Side-chain substitutions in a nanobody designed against an MGMT family protein

The target was an MGMT family protein from Ignisphaera aggregans, with the sequence: MPITVIEIYRNNILVRKALYEDLKELIYTLVQLIPIGHVVTYSDIAKILGINPRLVGIILSKNNQPIIIPCHRVISSKGLGGYTLLGKKALNLKNELLQIESRGRIAKINLCDYLGLNKLCERHRKL

The starting nanobody, numbered sequentially rather than by an antibody scheme, was: QVQLVESGGGLAQAGGSLRLSCAASGRISDDYDDAWFRQPPGKEREFVAAGNKKRGGDYYADSVKGRFTISRDNAKNTVYLQMNSLKPEDTAVYYCAAWDWDGDDDDDDDDYWGQGTQVTVSS

The predicted pose of the binder on its target:
Amino acid sequence: MPITVIEIYRNNILVRKALYEDLKELIYTLVQLIPIGHVVTYSDIAKILGINPRLVGIILSKNNQPIIIPCHRVISSKGLGGYTLLGKKALNLKNELLQIESRGRIAKINLCDYLGLNKLCERHRKL
Amino acid sequence: QVQLVESGGGLAQAGGSLRLSCAASGRISDDYDDAWFRQPPGKEREFVAAGNKKRGGDYYADSVKGRFTISRDNAKNTVYLQMNSLKPEDTAVYYCAAWDWDGDDDDDDDDYWGQGTQVTVSS
Repeated sequence: MPITVIEIYRNNILVRKALYEDLKELIYTLVQLIPIGHVVTYSDIAKILGINPRLVGIILSKNNQPIIIPCHRVISSKGLGGYTLLGKKALNLKNELLQIESRGRIAKINLCDYLGLNKLCERHRKL
Repeated sequence: QVQLVESGGGLAQAGGSLRLSCAASGRISDDYDDAWFRQPPGKEREFVAAGNKKRGGDYYADSVKGRFTISRDNAKNTVYLQMNSLKPEDTAVYYCAAWDWDGDDDDDDDDYWGQGTQVTVSS
């Protein structure tokens, strides 16, 4: 289902469809909520937003604030997935960051459970 | 397997229009995204638009919002990108893609990509 943005301005309520930049802001915000030493999958983020995990991956690959927005904590269900730094693939760095943050004990979390969004995630799966 | 073939590219003047087509020659699952990307000269491939007929969500890059529209003709198994009010900055190789909506993976092995079609917009 399409994400709707509600804007409140000078006693007016404007309702519009989300654009790519709105998704980018939402995804970066969700990523910042992943606790250090933990990882989630692209699908975990995607089910919160009701979008394709590939779009999540594309948006994260454009992250130009890797310390502040910890996109290295987002992995594929089959492995590390991708990681880009300064326009270059940097999977070795992704792994090193995860090892340092977790002290060698990387833990997966279910982001829907962690944030209390299970009803929202379930609704997005039912299509 | 499935092949995606883009067509409709070419030369246009600024302010003009083009309609790109992406025809699928095989079976795609019932639940997938249609997507358009472009690669401007000397730059990396960038997102343009994506849609999902079943789920009803269309998303556009800010640079094309209000100018480009994604649509589809199910009878022809074809996705379109209507490009209006073209600008020289829209010059790129345009690629269509289809992404299965399985919800669990970002692995490229399940993606279908076209070969690309050149769009050139002169000032």

All structures and outcomes were computational predictions, not laboratory measurements.

The first round tested Gly56→Ile in CDR2, and predicted binding was judged worse than in the starting design, which remained the parent. Glycine had only grazed target Pro2, whereas isoleucine packed against target Ile51. The added contact did not explain the decline, though a branched side chain may have strained the loop.

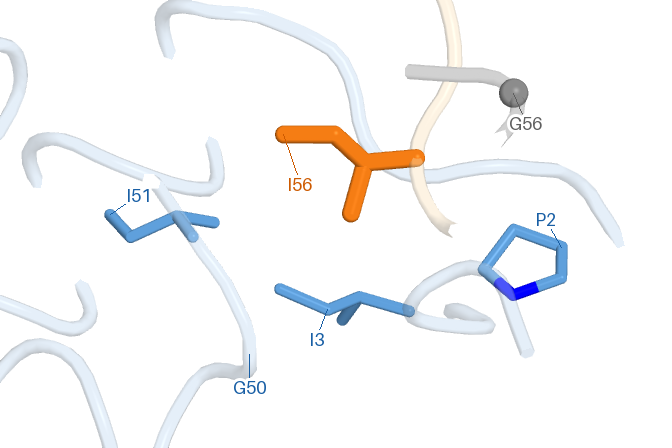
Gly56→Ile near target Pro2 and Ile51, with the old side chain gray, the new one orange and target residues blue. Dashes in these pictures mark polar contacts in a single prediction; some don't hold up in repeat predictions, and the text doesn't count them.

Asp105→Gly, in CDR3, gave a binder predicted to be tighter, and it became the parent. Aspartate had lain loosely against target Pro53, Arg54, Ser76 and Ser77, and glycine was similarly peripheral, near Tyr42, Pro53, Arg54 and Gly57. Framework Asp62 gained contacts with target Leu19 and Glu21. Removing a charge with no firm partner, or freeing the backbone, may have helped the loop settle.

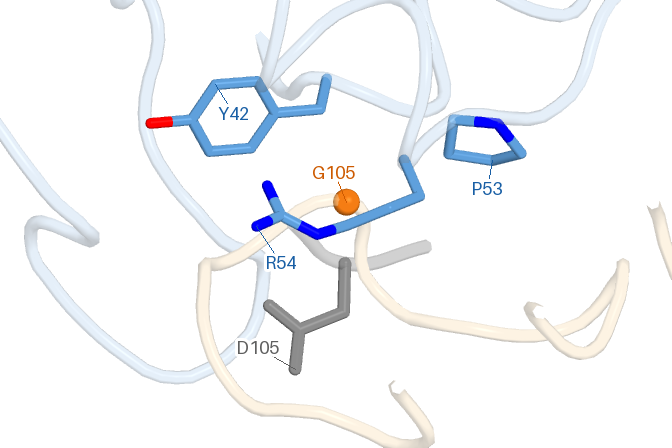
Asp105→Gly beside target Tyr42, Pro53 and Arg54.

With Trp101→Glu in CDR3, the binder roughly matched the parent in prediction and was not retained. Tryptophan had covered target Gly50, Ile51 and Asn52, while glutamate merely brushed Asn52 and Pro53. A new hydrogen bond from binder Asp33 to target Asn52 may have offset the lost packing.

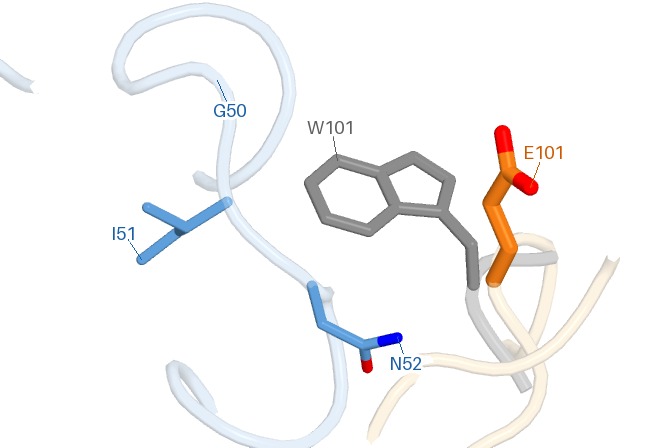
Trp101→Glu beside target Gly50, Ile51 and Asn52.

With Tyr59→Ser in CDR2, the modelled hold on the target loosened greatly. Tyrosine had packed against target Ala18, Leu23 and Ile51 and hydrogen-bonded to the backbone of Ile3. The serine variant could not be placed reliably, suggesting that the ring anchored the binder on this hydrophobic patch.

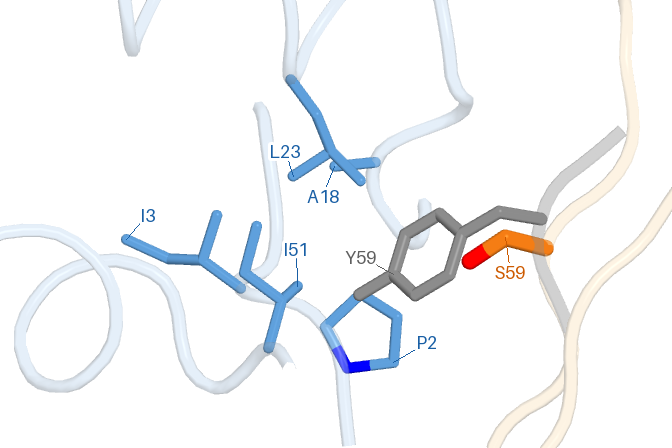
Tyr59→Ser near target Ile3, Ala18, Leu23 and Ile51.

The Asp58→Tyr/Asp107→Tyr variant was judged about equivalent in predicted binding, so the parent stood. In CDR2, position 58 exchanged a faint contact with target Ala18 for no stable contact. In CDR3, Tyr107 packed against target Gly57, Ile58 and Ser61 and hydrogen-bonded to Thr84, where aspartate had only skimmed Arg54. The broader contact brought no net benefit in this pairing.

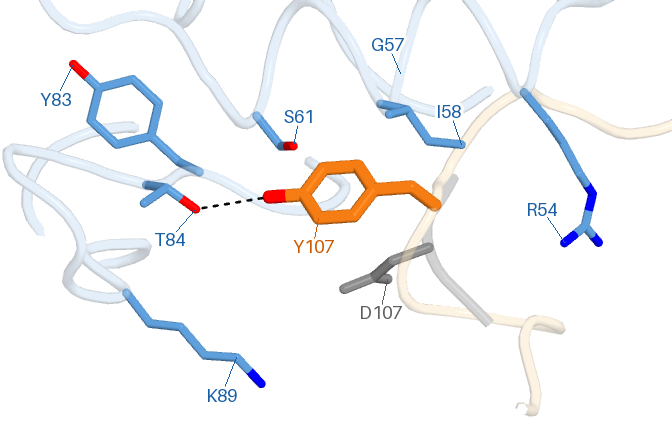
Asp107→Tyr near target Gly57, Ile58, Ser61 and Thr84.

Asp106→Gln, in CDR3, was predicted to bind about as tightly as the parent and was set aside. Aspartate had rested on target Ser76 and Gly81. The longer, neutral glutamine kept Gly81 and hydrogen-bonded to Tyr42 and the Gly82 backbone, suggesting that either polar residue suited this site.

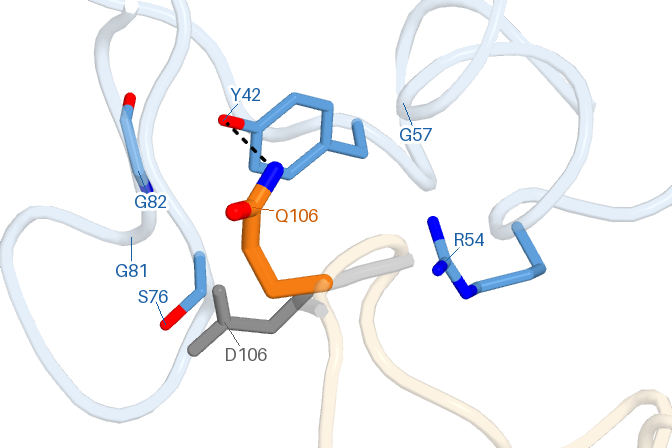
Asp106→Gln among target Tyr42, Ser76, Gly81 and Gly82.

With Lys54→Arg/Trp99→Leu, the binder outperformed the parent in prediction and replaced it. In CDR2, arginine packed against target Leu127, which lysine had scarcely reached. In CDR3, leucine kept tryptophan's contact with target Arg54, gave up Ile58 and made a backbone hydrogen bond to target Asn52. Framework Phe47 took up the packing on Ile58, while binder Asp33 and Asn52 gained hydrogen bonds to target Asn52 and Gly50, respectively. The smaller leucine may have allowed a closer fit, but neither substitution was tested alone.

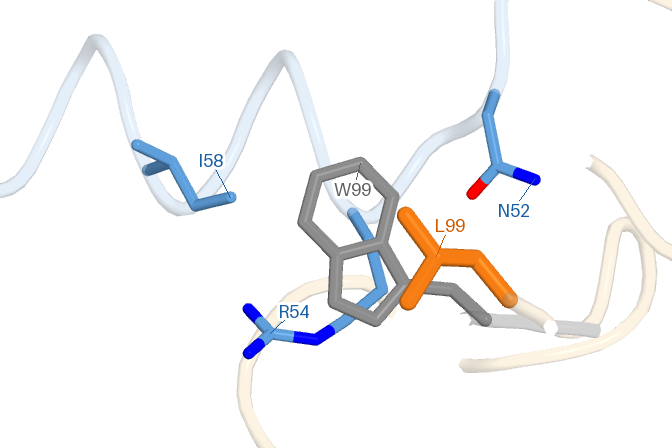
Trp99→Leu beside target Asn52, Arg54 and Ile58.

With Asp33→Ser in CDR1, the predicted hold loosened. Both residues hydrogen-bonded to target Asn52, so the local contact did not account for the result. Elsewhere, binder Phe47 left target Ile58 and binder Asn52 lost its bond to Gly50 as other contacts formed, hinting at a less favorable pose.

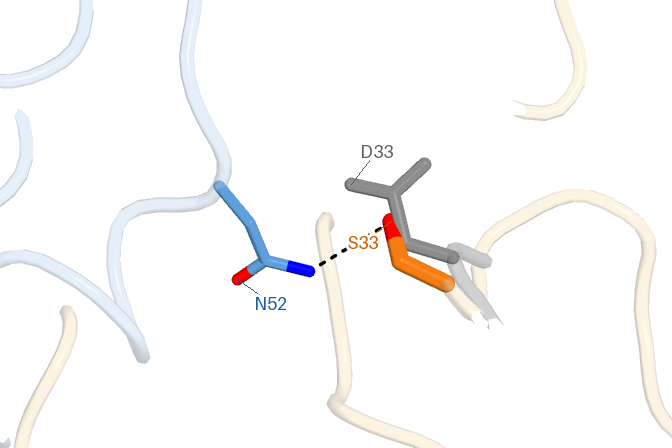
Asp33→Ser beside target Asn52.

The Asp104→Leu variant, altered in CDR3, was judged worse than the parent in computed binding. Aspartate had hydrogen-bonded to target Ser76 and Ser77, whereas leucine only leaned on Lys78. A hydrocarbon side chain could not satisfy the serine hydroxyls, which probably explained the decline.

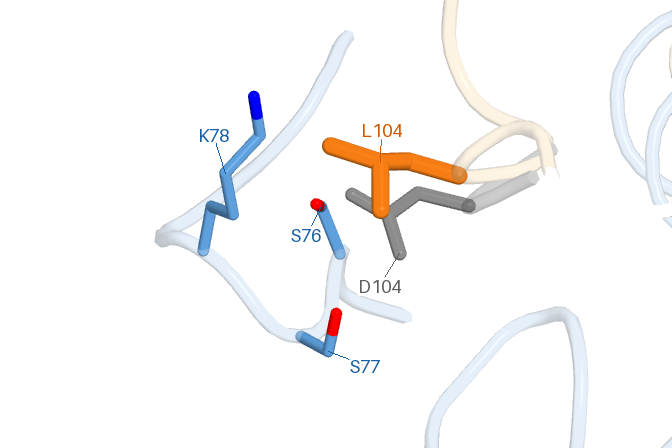
Asp104→Leu near target Ser76, Ser77 and Lys78.

Gly57→Leu/Gly105→Trp yielded a far looser predicted binder. In CDR2, position 57 traded a marginal contact with target Pro2 for marginal ones with Ala18 and Leu23. Tryptophan packed against target Tyr42, Gly57, Ile58 and Gly81, much more than glycine had, but binder Arg55 lost its hydrogen bonds to target Met1. Added bulk at either position may have displaced the loops.

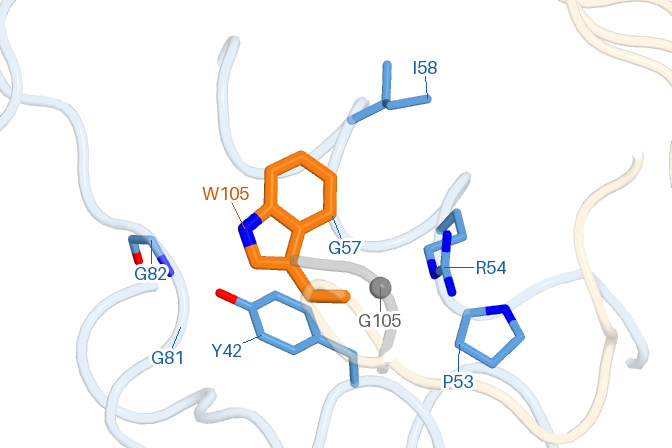
Gly105→Trp among target Tyr42, Gly57, Ile58 and Gly81.

With Gly105→Ser/Asp108→Tyr in CDR3, the binder fell far below the parent in prediction. Serine packed on target Tyr42 and made a backbone hydrogen bond to target Arg54, and tyrosine pressed against that same arginine; both original residues had made only light contact. Binder Asp106 lost Tyr42, and binder Arg55 shifted from target Leu127 to His124. These modest changes did not explain so large a decline.

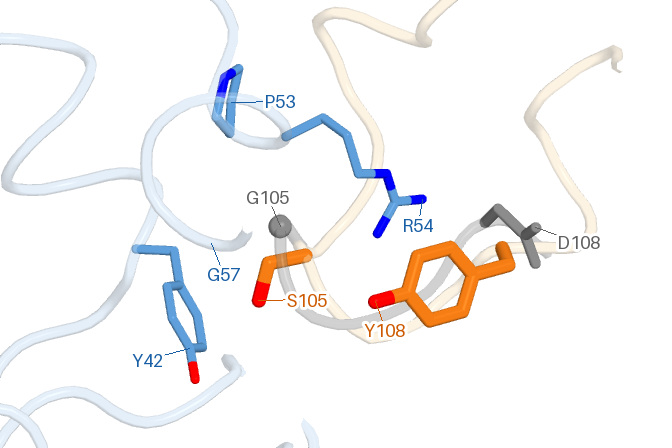
Gly105→Ser/Asp108→Tyr near target Tyr42 and Arg54.

With Tyr59→Asp/Gly105→Ser, the modelled hold loosened sharply. Tyrosine had packed against target Ala18, Leu19, Tyr20 and Leu23, whereas aspartate hardly reached Leu23 and Ile51. Ser105 again bonded through its backbone to target Arg54. Placing a charge on the hydrophobic patch was a plausible cause, given the earlier Tyr59→Ser result, although Ser105 may also have contributed.

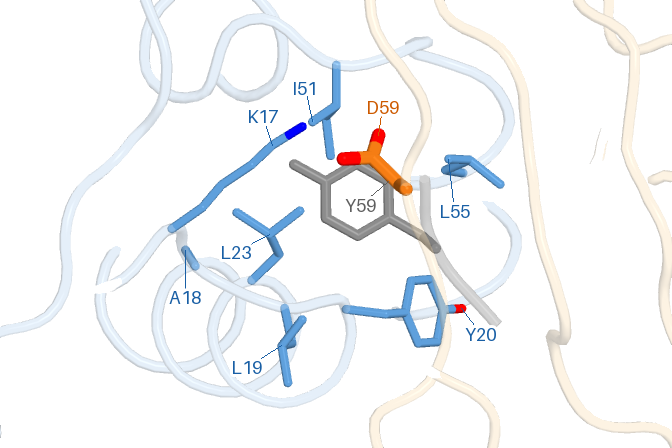
Tyr59→Asp near target Ala18, Leu19, Tyr20 and Leu23.

The Asn52→Trp/Leu99→Ser variant was judged far worse in predicted binding. In CDR2, asparagine's hydrogen bond to the target Gly50 backbone gave way to a glancing contact between tryptophan and target Asn52. Serine preserved leucine's contacts, while binder Arg55 lost bonds to target Met1 and Leu49. Disruption of CDR2 seemed the likelier cause, but the substitutions were not separated.

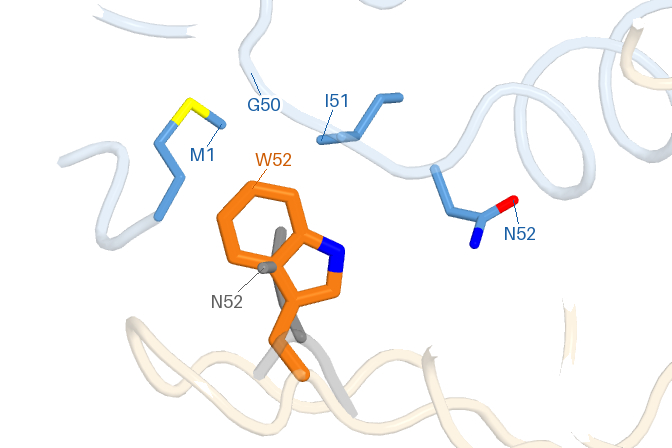
Binder Asn52→Trp near target Gly50 and Asn52.

Arg54→Lys/Gly105→Asp, which restored two starting residues, gave a looser predicted binder than the parent. Lysine kept the packing on target Leu127 and bonded to its backbone, while aspartate contacted target Arg54 and Ser76 more firmly than glycine had. However, binder Asp106 lost Ser76 and binder Arg55 its bond to target Leu49. The result agreed with the earlier preference for Gly105, leaving the role of position 54 unresolved.

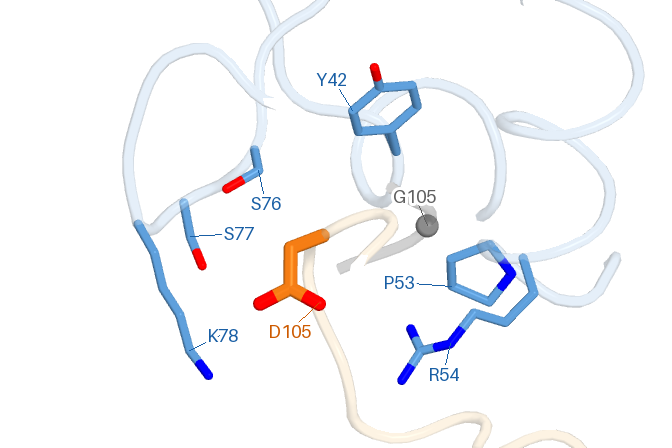
Gly105→Asp near target Tyr42, Arg54 and Ser76.

With Arg54→Val/Gly57→Ile in CDR2, the binder greatly underperformed the parent in prediction. Valine left target Leu127 for Gly50 and Lys126 and made a backbone hydrogen bond with Met1, while isoleucine, like glycine, remained peripheral, near target Pro2 and Ala18. Binder Arg55 also lost Leu127. The branched side chains may have reshaped the loop, drawing it off the last residue of the target.

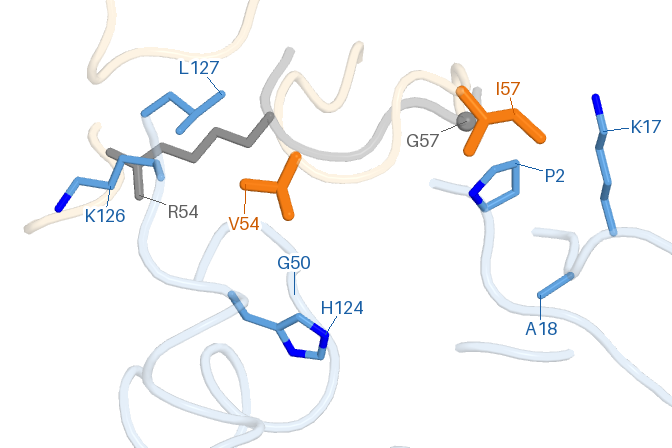
Arg54→Val/Gly57→Ile near target Pro2, Gly50, Lys126 and Leu127.

The best design overall carried Lys54→Arg/Trp99→Leu/Asp105→Gly and was predicted, with a confidently modelled interface, to bind far better than the starting nanobody. Its sequence was: QVQLVESGGGLAQAGGSLRLSCAASGRISDDYDDAWFRQPPGKEREFVAAGNKRRGGDYYADSVKGRFTISRDNAKNTVYLQMNSLKPEDTAVYYCAALDWDGDGDDDDDDYWGQGTQVTVSS

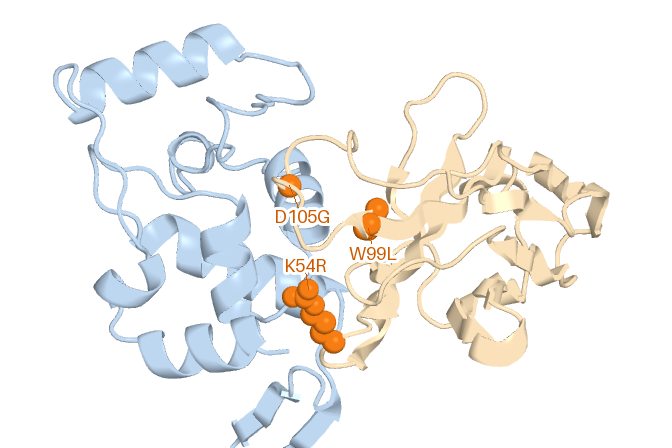
The final complex, with the target pale blue, the binder pale orange and side chains that differ from the start as orange spheres.

The predictions favored a binder with an aromatic ring at position 59, as in tyrosine, over the target's hydrophobic patch around Ala18 and Leu23. They favored aspartate at 104 for target Ser76 and Ser77, aspartate at 33 for target Asn52, and glycine at 105. Arg54 and Leu99 were favored as a pair, with binder Asn52 bonding to the Gly50 backbone. Binder Arg55 engaged both ends of the target chain, Phe37 and Phe47 covered target Ile58, and Asp111 paired with target Arg54, although these positions were never varied. Positions 101 and 106 tolerated the polar replacements tried.

The predictions disfavored small polar or charged residues at 59, a hydrophobic residue at 104 and bulk at 56. Every variant that replaced Gly57 or Gly105 also fared worse, though always alongside another substitution. Additional contacts were not enough on their own: the modelled target preferred a covered hydrophobic patch, matched hydrogen bonds and loops that kept their glycines.